The starting design is a nanobody that lays its CDR2 and CDR3 loops, with help from CDR1 and the framework, across its target, a lipoprotein.

Target sequence: MRPVFAILAVLVLAACSPSEEAVQPEAPADEPAPVLGGVDLGQPVRALGTEPFWNVELTGAEMVYTAAGAPEQRAPKPNPVAQGTTATFESETTDGTALRVTLIATECSDGMSDRTWPLTAMVKIGDQDLTGCAASTAAVMSTGESGPVVE

Starting design: QVQLQESGGGLVQPGGSLRLSCSASGSISSMDGVGWYRQALGKQRELVANILKNGKLNYIDSVKGRFTISRDNAKNMVYLQMNSLKPEDTAVYFCNAAARNFDTVTGLDAYWGQGTQVTVSS

Computed backbone of the complex, before any changes:
């Protein structure tokens, strides 16, 4: 018998297609929350703005939106999707309104003081688009004591 | 505590002008922002314009070039000059003063007047 059938067995190895192109890197196990602009996103983070005056607290399992002249709204806090210098929290309030918080590692001025903030915040709530600043909640709460730089 | 009272609302024809005034019962110069909101029938209250503590002025797009916000800290007054009024400007207008309160969950103390009606008849 000729080894011609051994060549056909090699074709079976070729059927072991490069499924490695389909092999995505296994999604990493739950990683520690990313650090963005020196801010640990695993700790409470506060975003705020002035047009109108609004606030989003990202803490524990929850995002809490408040604004002058509007009712408070609450949403589950997802794990953020981080890419380069951004992190995005996308969710829905308990009454069905879309709430997306995007944090950007870009220095931000709050428009009320000489303070600079480590993050820019962009918030979409329903059809409303908001822009402001963000930092750790601890840094926000110590702002009057820390001088002009917020960490 | 700050108490606010608006005046200067009324009925006006399209293209007309009104000047709203807000009298404060306390220093507004220490507030992080002062401004005007409006609420049309069946709508949420919305910002119209504000002045931040550092002097920055903000306007919503629909009023830019037509409305001018100003303040007089010595008189504890905030003003909104409204020109080229349109029927869609019809609303109750509220004076607002706001201060950050970083010790609270909301992070904000807001003070409101009772409102003044502006009606632009078509």
């Amino acid at each position: 018998m000729r080894p011609v059938f051994a060549i056909l067995a090699v074709l079976v190895l070729a059927a072991c297609s490069p499924s490695e192109e389909a092999v995505q890197p296994e999604a990493p196990a739950d990683e520690p929350a990313p650090v963005l602009g020196g801010v640990d996103l695993g700790q409470p983070v506060r975003a705020l703005g002035t047009e109108p005056f609004w606030n989003v607290e990202l803490t524990g399992a929850e995002m809490v939106y408040t604004a002058a002249g509007a009712p408070e709204q609450r949403a589950p806090k997802p794990n953020p999707v981080a890419q380069g210098t951004t992190a995005t929290f996308e969710s829905e309030t308990t009454d069905g309104t879309a709430l997306r918080v995007t944090l950007i590692a870009t220095e931000c001025s709050d428009g009320m003081s000489d303070r600079t903030w480590p993050l820019t915040a962009m918030v979409k709530i329903g059809d409303q688009d908001l822009t402001g600043c963000a930092a750790s909640t601890a840094a926000v709460m110590s702002t009057g004591e820390s001088g002009p730089v917020v960490e | 505590q700050v108490q606010l009272q608006e005046s200067g609302g009324g009925l006006v024809q399209p293209g007309g002008s009104l000047r709203l005034s807000c009298s404060a019962s306390g220093s507004i110069s220490s507030m992080d922002g002062v401004g005007w909101y409006r609420q049309a029938l069946g709508k949420q209250r919305e910002l119209v314009a504000n002045i931040l503590k550092n002097g920055k002025l903000n306007y919503i797009d629909s009023v830019k070039g037509r409305f001018t916000i100003s303040r007089d800290n010595a008189k504890n007054m905030v003003y909104l000059q409204m020109n080229s009024l349109k029927p869609e400007d019809t609303a109750v207008y509220f004076c607002n003063a706001a201060a950050r309160n970083f010790d609270t969950v909301t992070g904000l103390d807001a003070y409101w007047g009772q409102g003044t009606q502006v009606t632009v008849s078509s």

Much of the contact centers on the target's Thr50–Phe53 loop, with Met112 and Val140 nearby. All structures and binding changes here are computed, not measured. Numbering runs sequentially along each chain, not by an antibody scheme. Edited residues are always the binder's, and the partners they touch are the target's.

Does Asp32His + Asn50Arg + Leu52Met + Thr106Ile disrupt association with the target? Asp32 rests on Phe53 and Met112, Leu52 on Thr50 and Phe53, while Asn50 and Thr106 hydrogen-bond to the backbones of Thr50 and Thr66, respectively.

Prediction: Yes, severely. No reliable pose emerges, so we cannot trace the cause.

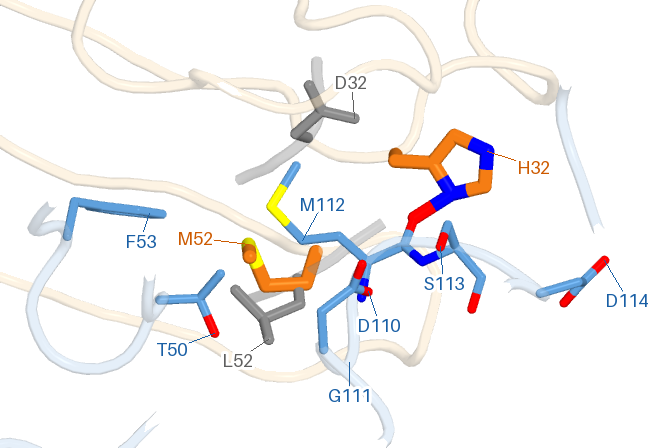
Leu52Met and Asp32His near target Thr50, Phe53 and Met112, with old side chains gray, new ones orange and target residues blue. Throughout, dashed lines are the polar contacts of just the one model drawn; the text goes by what most predictions agree on, which may be fewer bonds.

Which way does binding move with Asn50Phe + Lys53Gln + Phe102Pro + Leu108Lys? Asn50 bonds to Thr50, and Lys53 has no steady partner. Phe102 touches Val140 and bonds through its backbone to Arg46, while Leu108 lies on Phe53 and Ala68.

Prediction: Sharply downward, with the placement uncertain. Proline lacks a backbone NH and lysine brings charge to a nonpolar contact; either might contribute.

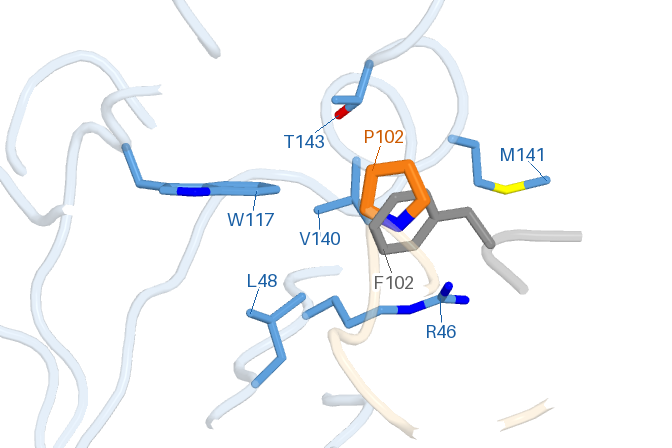
Phe102Pro, overlaid on the earlier pose, near target Arg46, Leu48 and Val140.

Will Lys53Arg + Ala98Thr + Arg100Phe + Phe102Tyr bind worse? Lys53 is unengaged, Ala98 touches Phe53, and Phe102 meets Arg46 and Val140. Arg100 leans on Leu48 and bonds to the Gly49 and Trp54 backbones.

Prediction: No, far better, and this becomes the working design. Phe100 nestles among Leu48, Thr50, Phe53 and Met112, while the other edited positions keep their roles. Binder Lys56 gains a salt bridge to Glu51, and binder Asn101 a backbone bond to Arg46. A ring plausibly suits this greasy patch, though the edits share the credit.

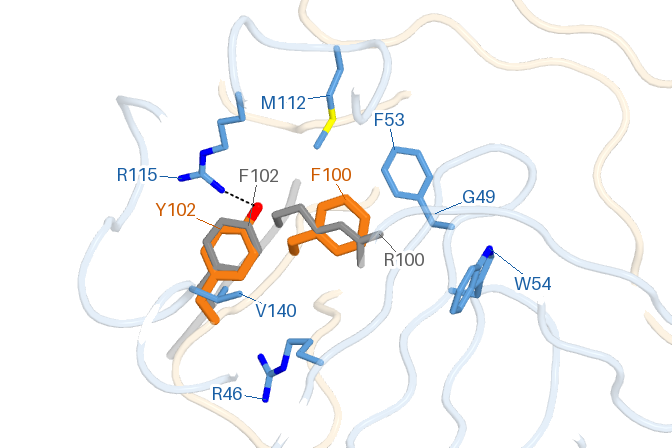
Arg100Phe and Phe102Tyr near target Arg46, Phe53, Met112 and Val140.

Does Tyr102Phe + Gly107Asn + Leu108Asp retain less affinity than the working design? Tyr102 meets Arg46 and Val140, Gly107 grazes Arg46 and Asn55, and Leu108 covers Phe53, Trp54, Thr66 and Ala67.

Prediction: Yes, much less. Phe102 touches Leu48, Arg115 and Val140, but Asn107 finds no partner and Asp108 only brushes Asn55. Losing leucine's nonpolar packing is a likely cause.

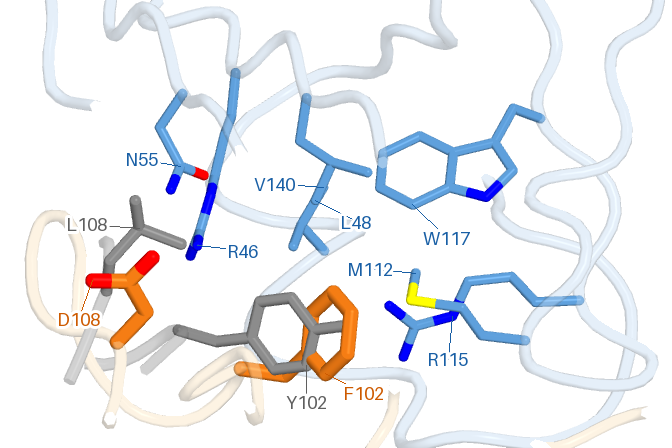
Tyr102Phe and Leu108Asp near target Leu48, Asn55 and Val140.

Is Asp32Gly + Gly33Glu + Asn50Val + Leu52Ile worth making for tighter binding? Asp32 and Leu52 both touch Phe53 and Met112, Gly33 skims Phe53, and Asn50 and Leu52 meet Thr50.

Prediction: No, it probably binds far worse. Glu33 bonds to the Phe53 backbone, but Gly32 hardly reaches the target, Val50 loses the hydrogen bond, and Ile52 shifts to Glu51. The grip around Phe53 seems to loosen.

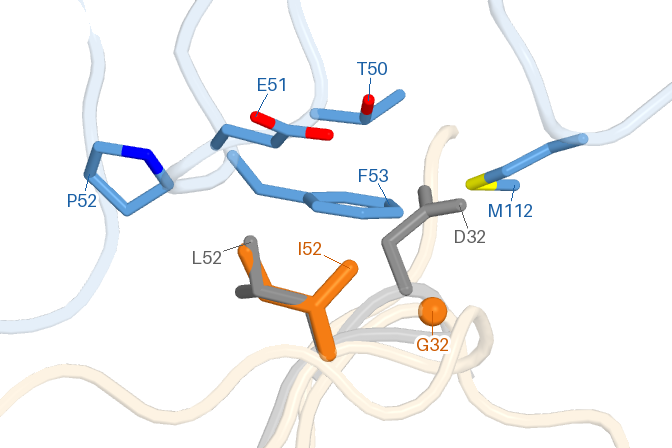
Leu52Ile and Asp32Gly near target Glu51, Phe53 and Met112, with the old binder overlaid on the new pose.

Does Gly33Val + Asp103Leu + Thr106Tyr cost us binding? Gly33 skims Phe53, Asp103 brushes Arg46 and Met141, and the Thr106 backbone bonds to Thr66.

Prediction: Yes, a great deal, and no dependable pose remains. Each edit adds bulk, so crowding is possible.

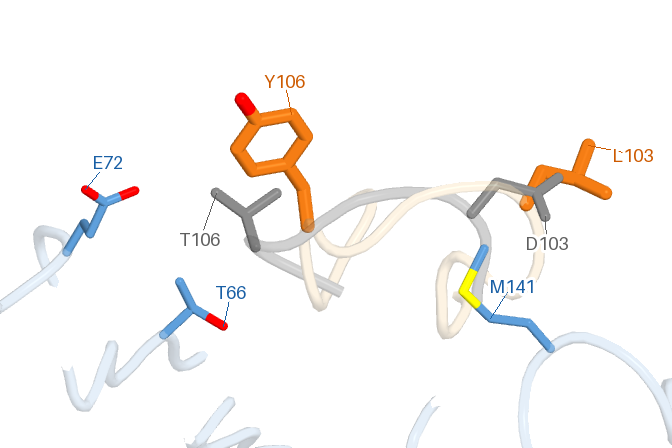
Thr106Tyr and Asp103Leu near target Thr66, Glu72 and Met141.

Does Asn58Gln + Phe100Asp + Leu108Thr disrupt association? Asn58 touches Glu51, while Phe100 and Leu108 cover the nonpolar surface around Phe53.

Prediction: Yes, badly. Gln58 hydrogen-bonds to Thr50, Asp100 to Asn55 and Thr108 to Thr66, but the packing at 100 and 108 disappears. The new bonds apparently cannot repay that loss.

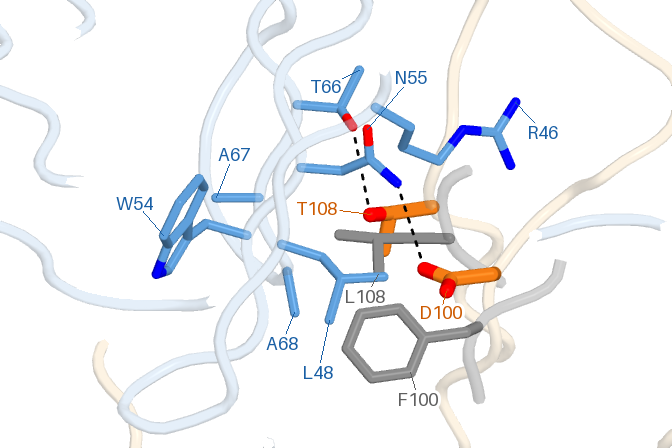
Leu108Thr and Phe100Asp near target Leu48, Asn55 and Thr66.

Where does binding go with Asn54Ile + Lys56Leu + Asn96Val + Thr98Trp? Asn54 bonds to the Gly111 backbone and touches Met112, Lys56 pairs with Glu51, Asn96 is unengaged, and Thr98 touches Phe53.

Prediction: Steeply downward. Ile54 lies against Gly111 and Met112, and Trp98 reaches Ala68, yet the hydrogen bond and salt bridge are gone. This edge may need polar partners, or tryptophan may crowd its neighbors.

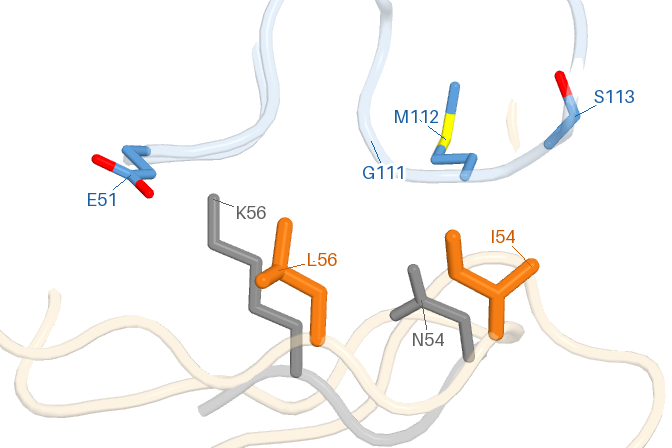
Asn54Ile and Lys56Leu near target Glu51, Gly111 and Met112.

Is Asn50Leu + Asn101His + Asp103Tyr + Val105Thr going to bind worse? Asn50 bonds to Thr50, the Asn101 backbone bonds to Arg46, Asp103 grazes Arg46 and Met141, and Val105 rests on Glu57 and Val64.

Prediction: Yes, far worse. His101 keeps its bond and Tyr103 finds Gly144, but Leu50 trades its bond for contact with Phe53, and Thr105 leaves its partners. Binder Tyr102 also lets go of Arg46 and Val140, suggesting that CDR3 is unseated.

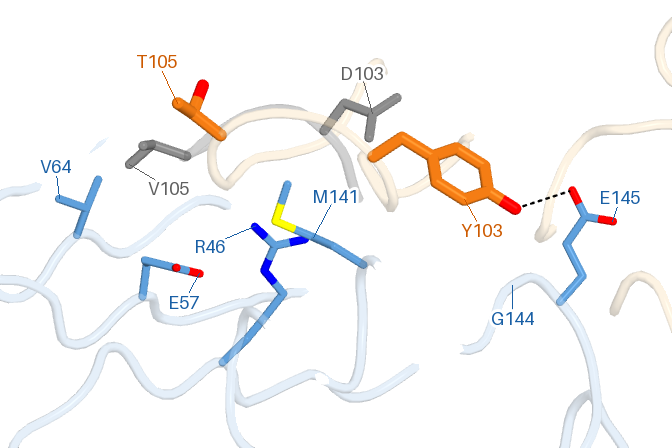
Val105Thr and Asp103Tyr near target Glu57, Val64 and Gly144.

Does Gly33Val + Leu52Phe + Gly107His retain less affinity? Gly33 lightly touches Phe53, Gly107 lightly touches Arg46 and Asn55, and Leu52 fits against Thr50, Phe53 and Met112.

Prediction: Yes, far less, with no trustworthy pose. These sites may lack room for larger side chains.

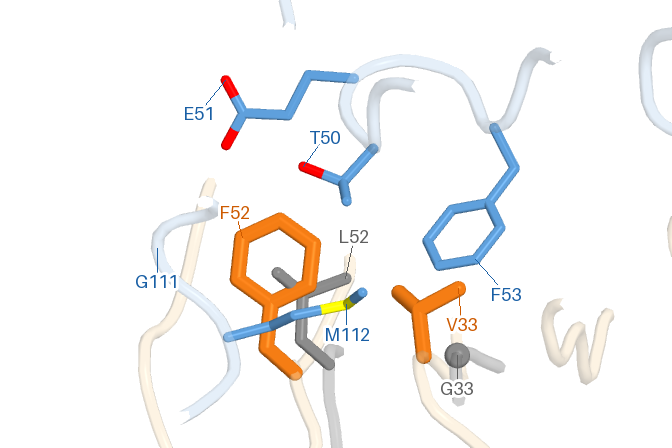
Leu52Phe and Gly33Val near target Thr50, Phe53 and Met112.

Is Gly33Gln + Leu52Ile + Phe100Leu + Tyr102His worth synthesizing for a tighter hold? Gly33, Leu52 and Phe100 all border Phe53, and Tyr102 meets Arg46 and Val140.

Prediction: No, it probably binds much more weakly. The pose is too uncertain for contacts to explain why.

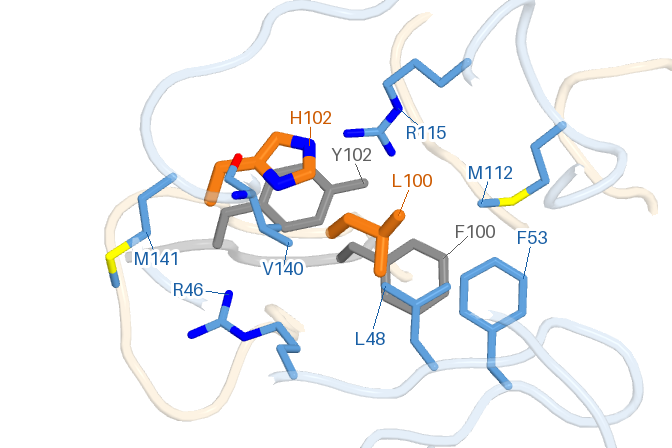
Tyr102His and Phe100Leu near target Leu48, Phe53 and Val140.

Do we lose binding with Asn54Val + Val105Glu + Leu108Gln? Asn54 holds Gly111 and Met112, Val105 lies on Glu57 and Val64, and Leu108 spans Phe53, Trp54, Thr66 and Ala67.

Prediction: Yes, heavily. Glu105 forms a salt bridge with Arg74, but Val54 keeps only Met112 and Gln108 merely skims its surroundings. The lost packing and hydrogen bond probably outweigh the new charge pair.

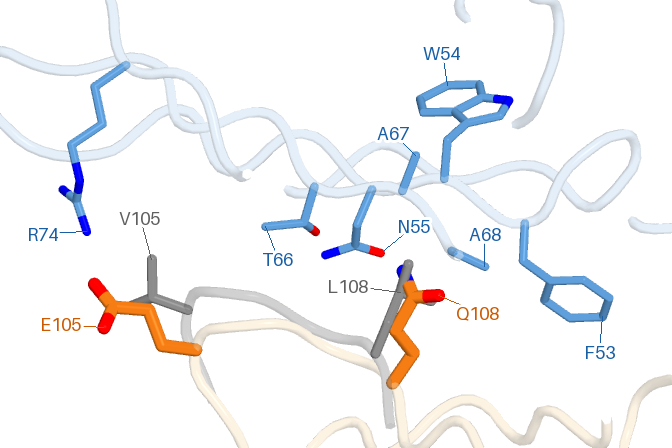
Leu108Gln and Val105Glu near target Phe53, Thr66 and Arg74.

Does Asp32Leu + Tyr102Arg + Thr106Ser + Leu108Ile disrupt association? Asp32 and Leu108 flank Phe53, Tyr102 meets Arg46 and Val140, and Thr106 bonds to Thr66.

Prediction: Yes, severely, leaving no settled pose. Arg102 might be repelled by target Arg46, but that is conjecture.

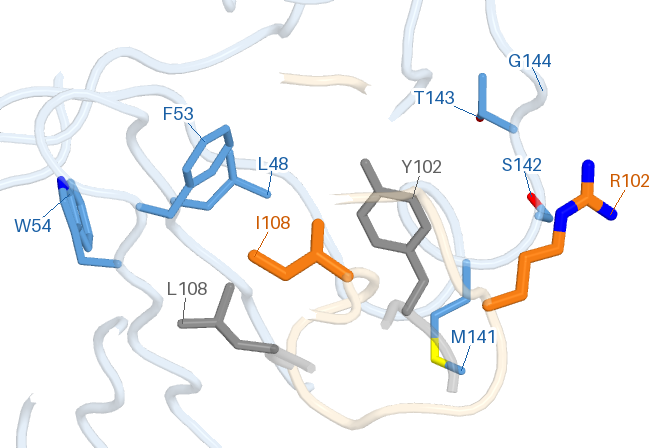
Tyr102Arg and Leu108Ile near target Leu48, Phe53 and Met141.

Which direction does binding take with Phe100Leu + Asp103Glu + Leu108Val? Phe100 touches Leu48, Thr50, Phe53 and Met112, Asp103 grazes Arg46 and Met141, and Leu108 reaches from Phe53 to Thr66.

Prediction: Downward, clearly though not drastically. Leu100 and Val108 still touch Phe53 but give up Thr50 and Thr66, respectively, and Glu103 brushes Met141. Binder Asn50 and Leu52 also release Thr50. Smaller nonpolar side chains seem to fill the space less well.

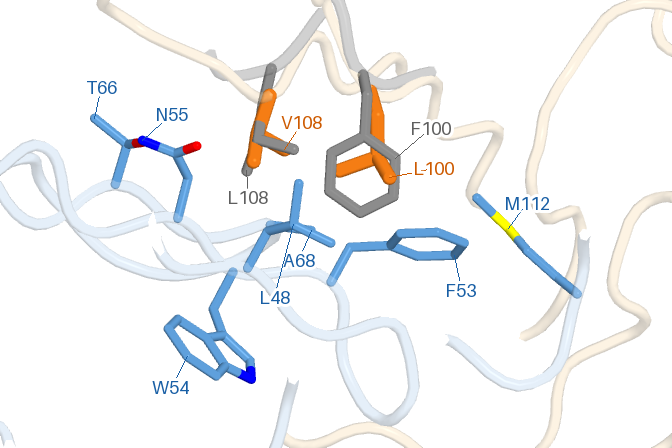
Leu108Val and Phe100Leu near target Leu48, Phe53 and Thr66.

Will Met31Phe + Phe100Arg + Tyr102Phe + Asp103Ser bind worse? Met31 is unengaged, Phe100 fills the patch between Leu48 and Met112, Tyr102 meets Arg46 and Val140, and Asp103 grazes Arg46 and Met141.

Prediction: Yes, worse. Arg100 keeps Phe53 and Met112 and pairs with Asp110, but abandons Leu48 and Thr50. The other edits change few contacts, so losing the ring at 100 is the likeliest cause.

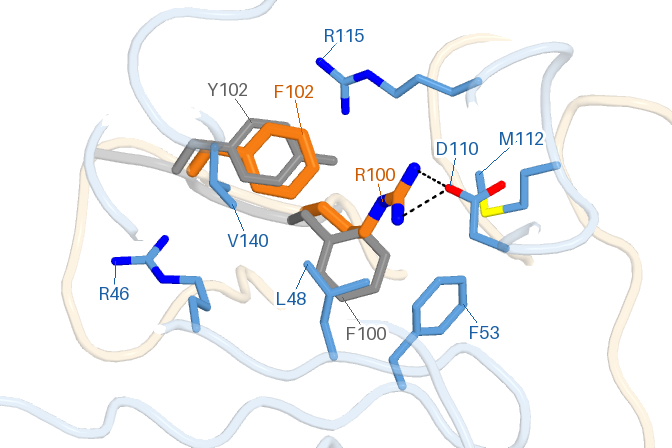
Phe100Arg and Tyr102Phe near target Phe53, Asp110 and Val140.

Does Thr98Ala + Tyr102Phe + Asp103Glu retain less affinity? Thr98 touches Phe53, Tyr102 meets Arg46 and Val140, and Asp103 skims Arg46 and Met141.

Prediction: No, it holds more, and becomes the working design. Ala98 keeps Phe53, Glu103 brushes Met141, and Phe102 lies on Leu48 and Val140 without the Arg46 bond. Binder Leu52 gains Gly111, and binder Thr106 bonds to Asn55. Better packing may be responsible, though no edit is isolated.

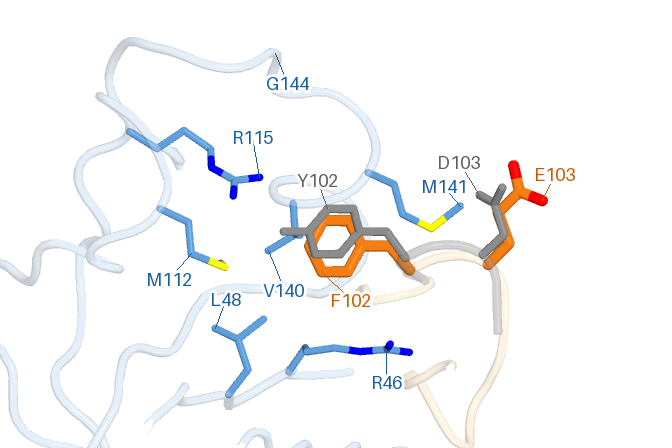
Tyr102Phe and Asp103Glu near target Leu48, Val140 and Met141.

This is the best design overall, predicted to bind far better than the start, with a confidently modelled interface. Its net edits are Lys53Arg + Arg100Phe + Asp103Glu, and its Arg53 pairs with target Glu145 while lying near the like-charged Arg115.

Final design: QVQLQESGGGLVQPGGSLRLSCSASGSISSMDGVGWYRQALGKQRELVANILRNGKLNYIDSVKGRFTISRDNAKNMVYLQMNSLKPEDTAVYFCNAAAFNFETVTGLDAYWGQGTQVTVSS

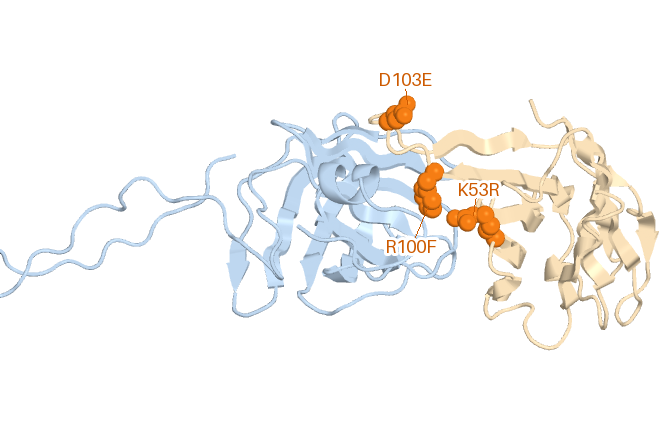
The final complex, target pale blue and binder pale orange, with side chains that differ from the start as orange spheres.

So what does this target want? The predictions favor nonpolar cover around its Phe53: on the binder, phenylalanine at 100, leucines at 52 and 108, and a small residue at 98. An aromatic ring at binder 102 suits target Leu48 and Val140, and valine at 105 suits Val64. Around that core, they favor binder Asn50 and Asn54 bonding to the target backbone, and the CDR3 backbone bonding to target Arg46, Asn55 and Thr66.

Since edits always come in groups, the warnings are inferences. The predictions disfavor polar or smaller side chains at binder 100 and 108, replacing Asp32, Asn50 or Asn54, and enlarging Gly33 or Gly107. New hydrogen bonds and salt bridges do not appear to make up for lost core packing.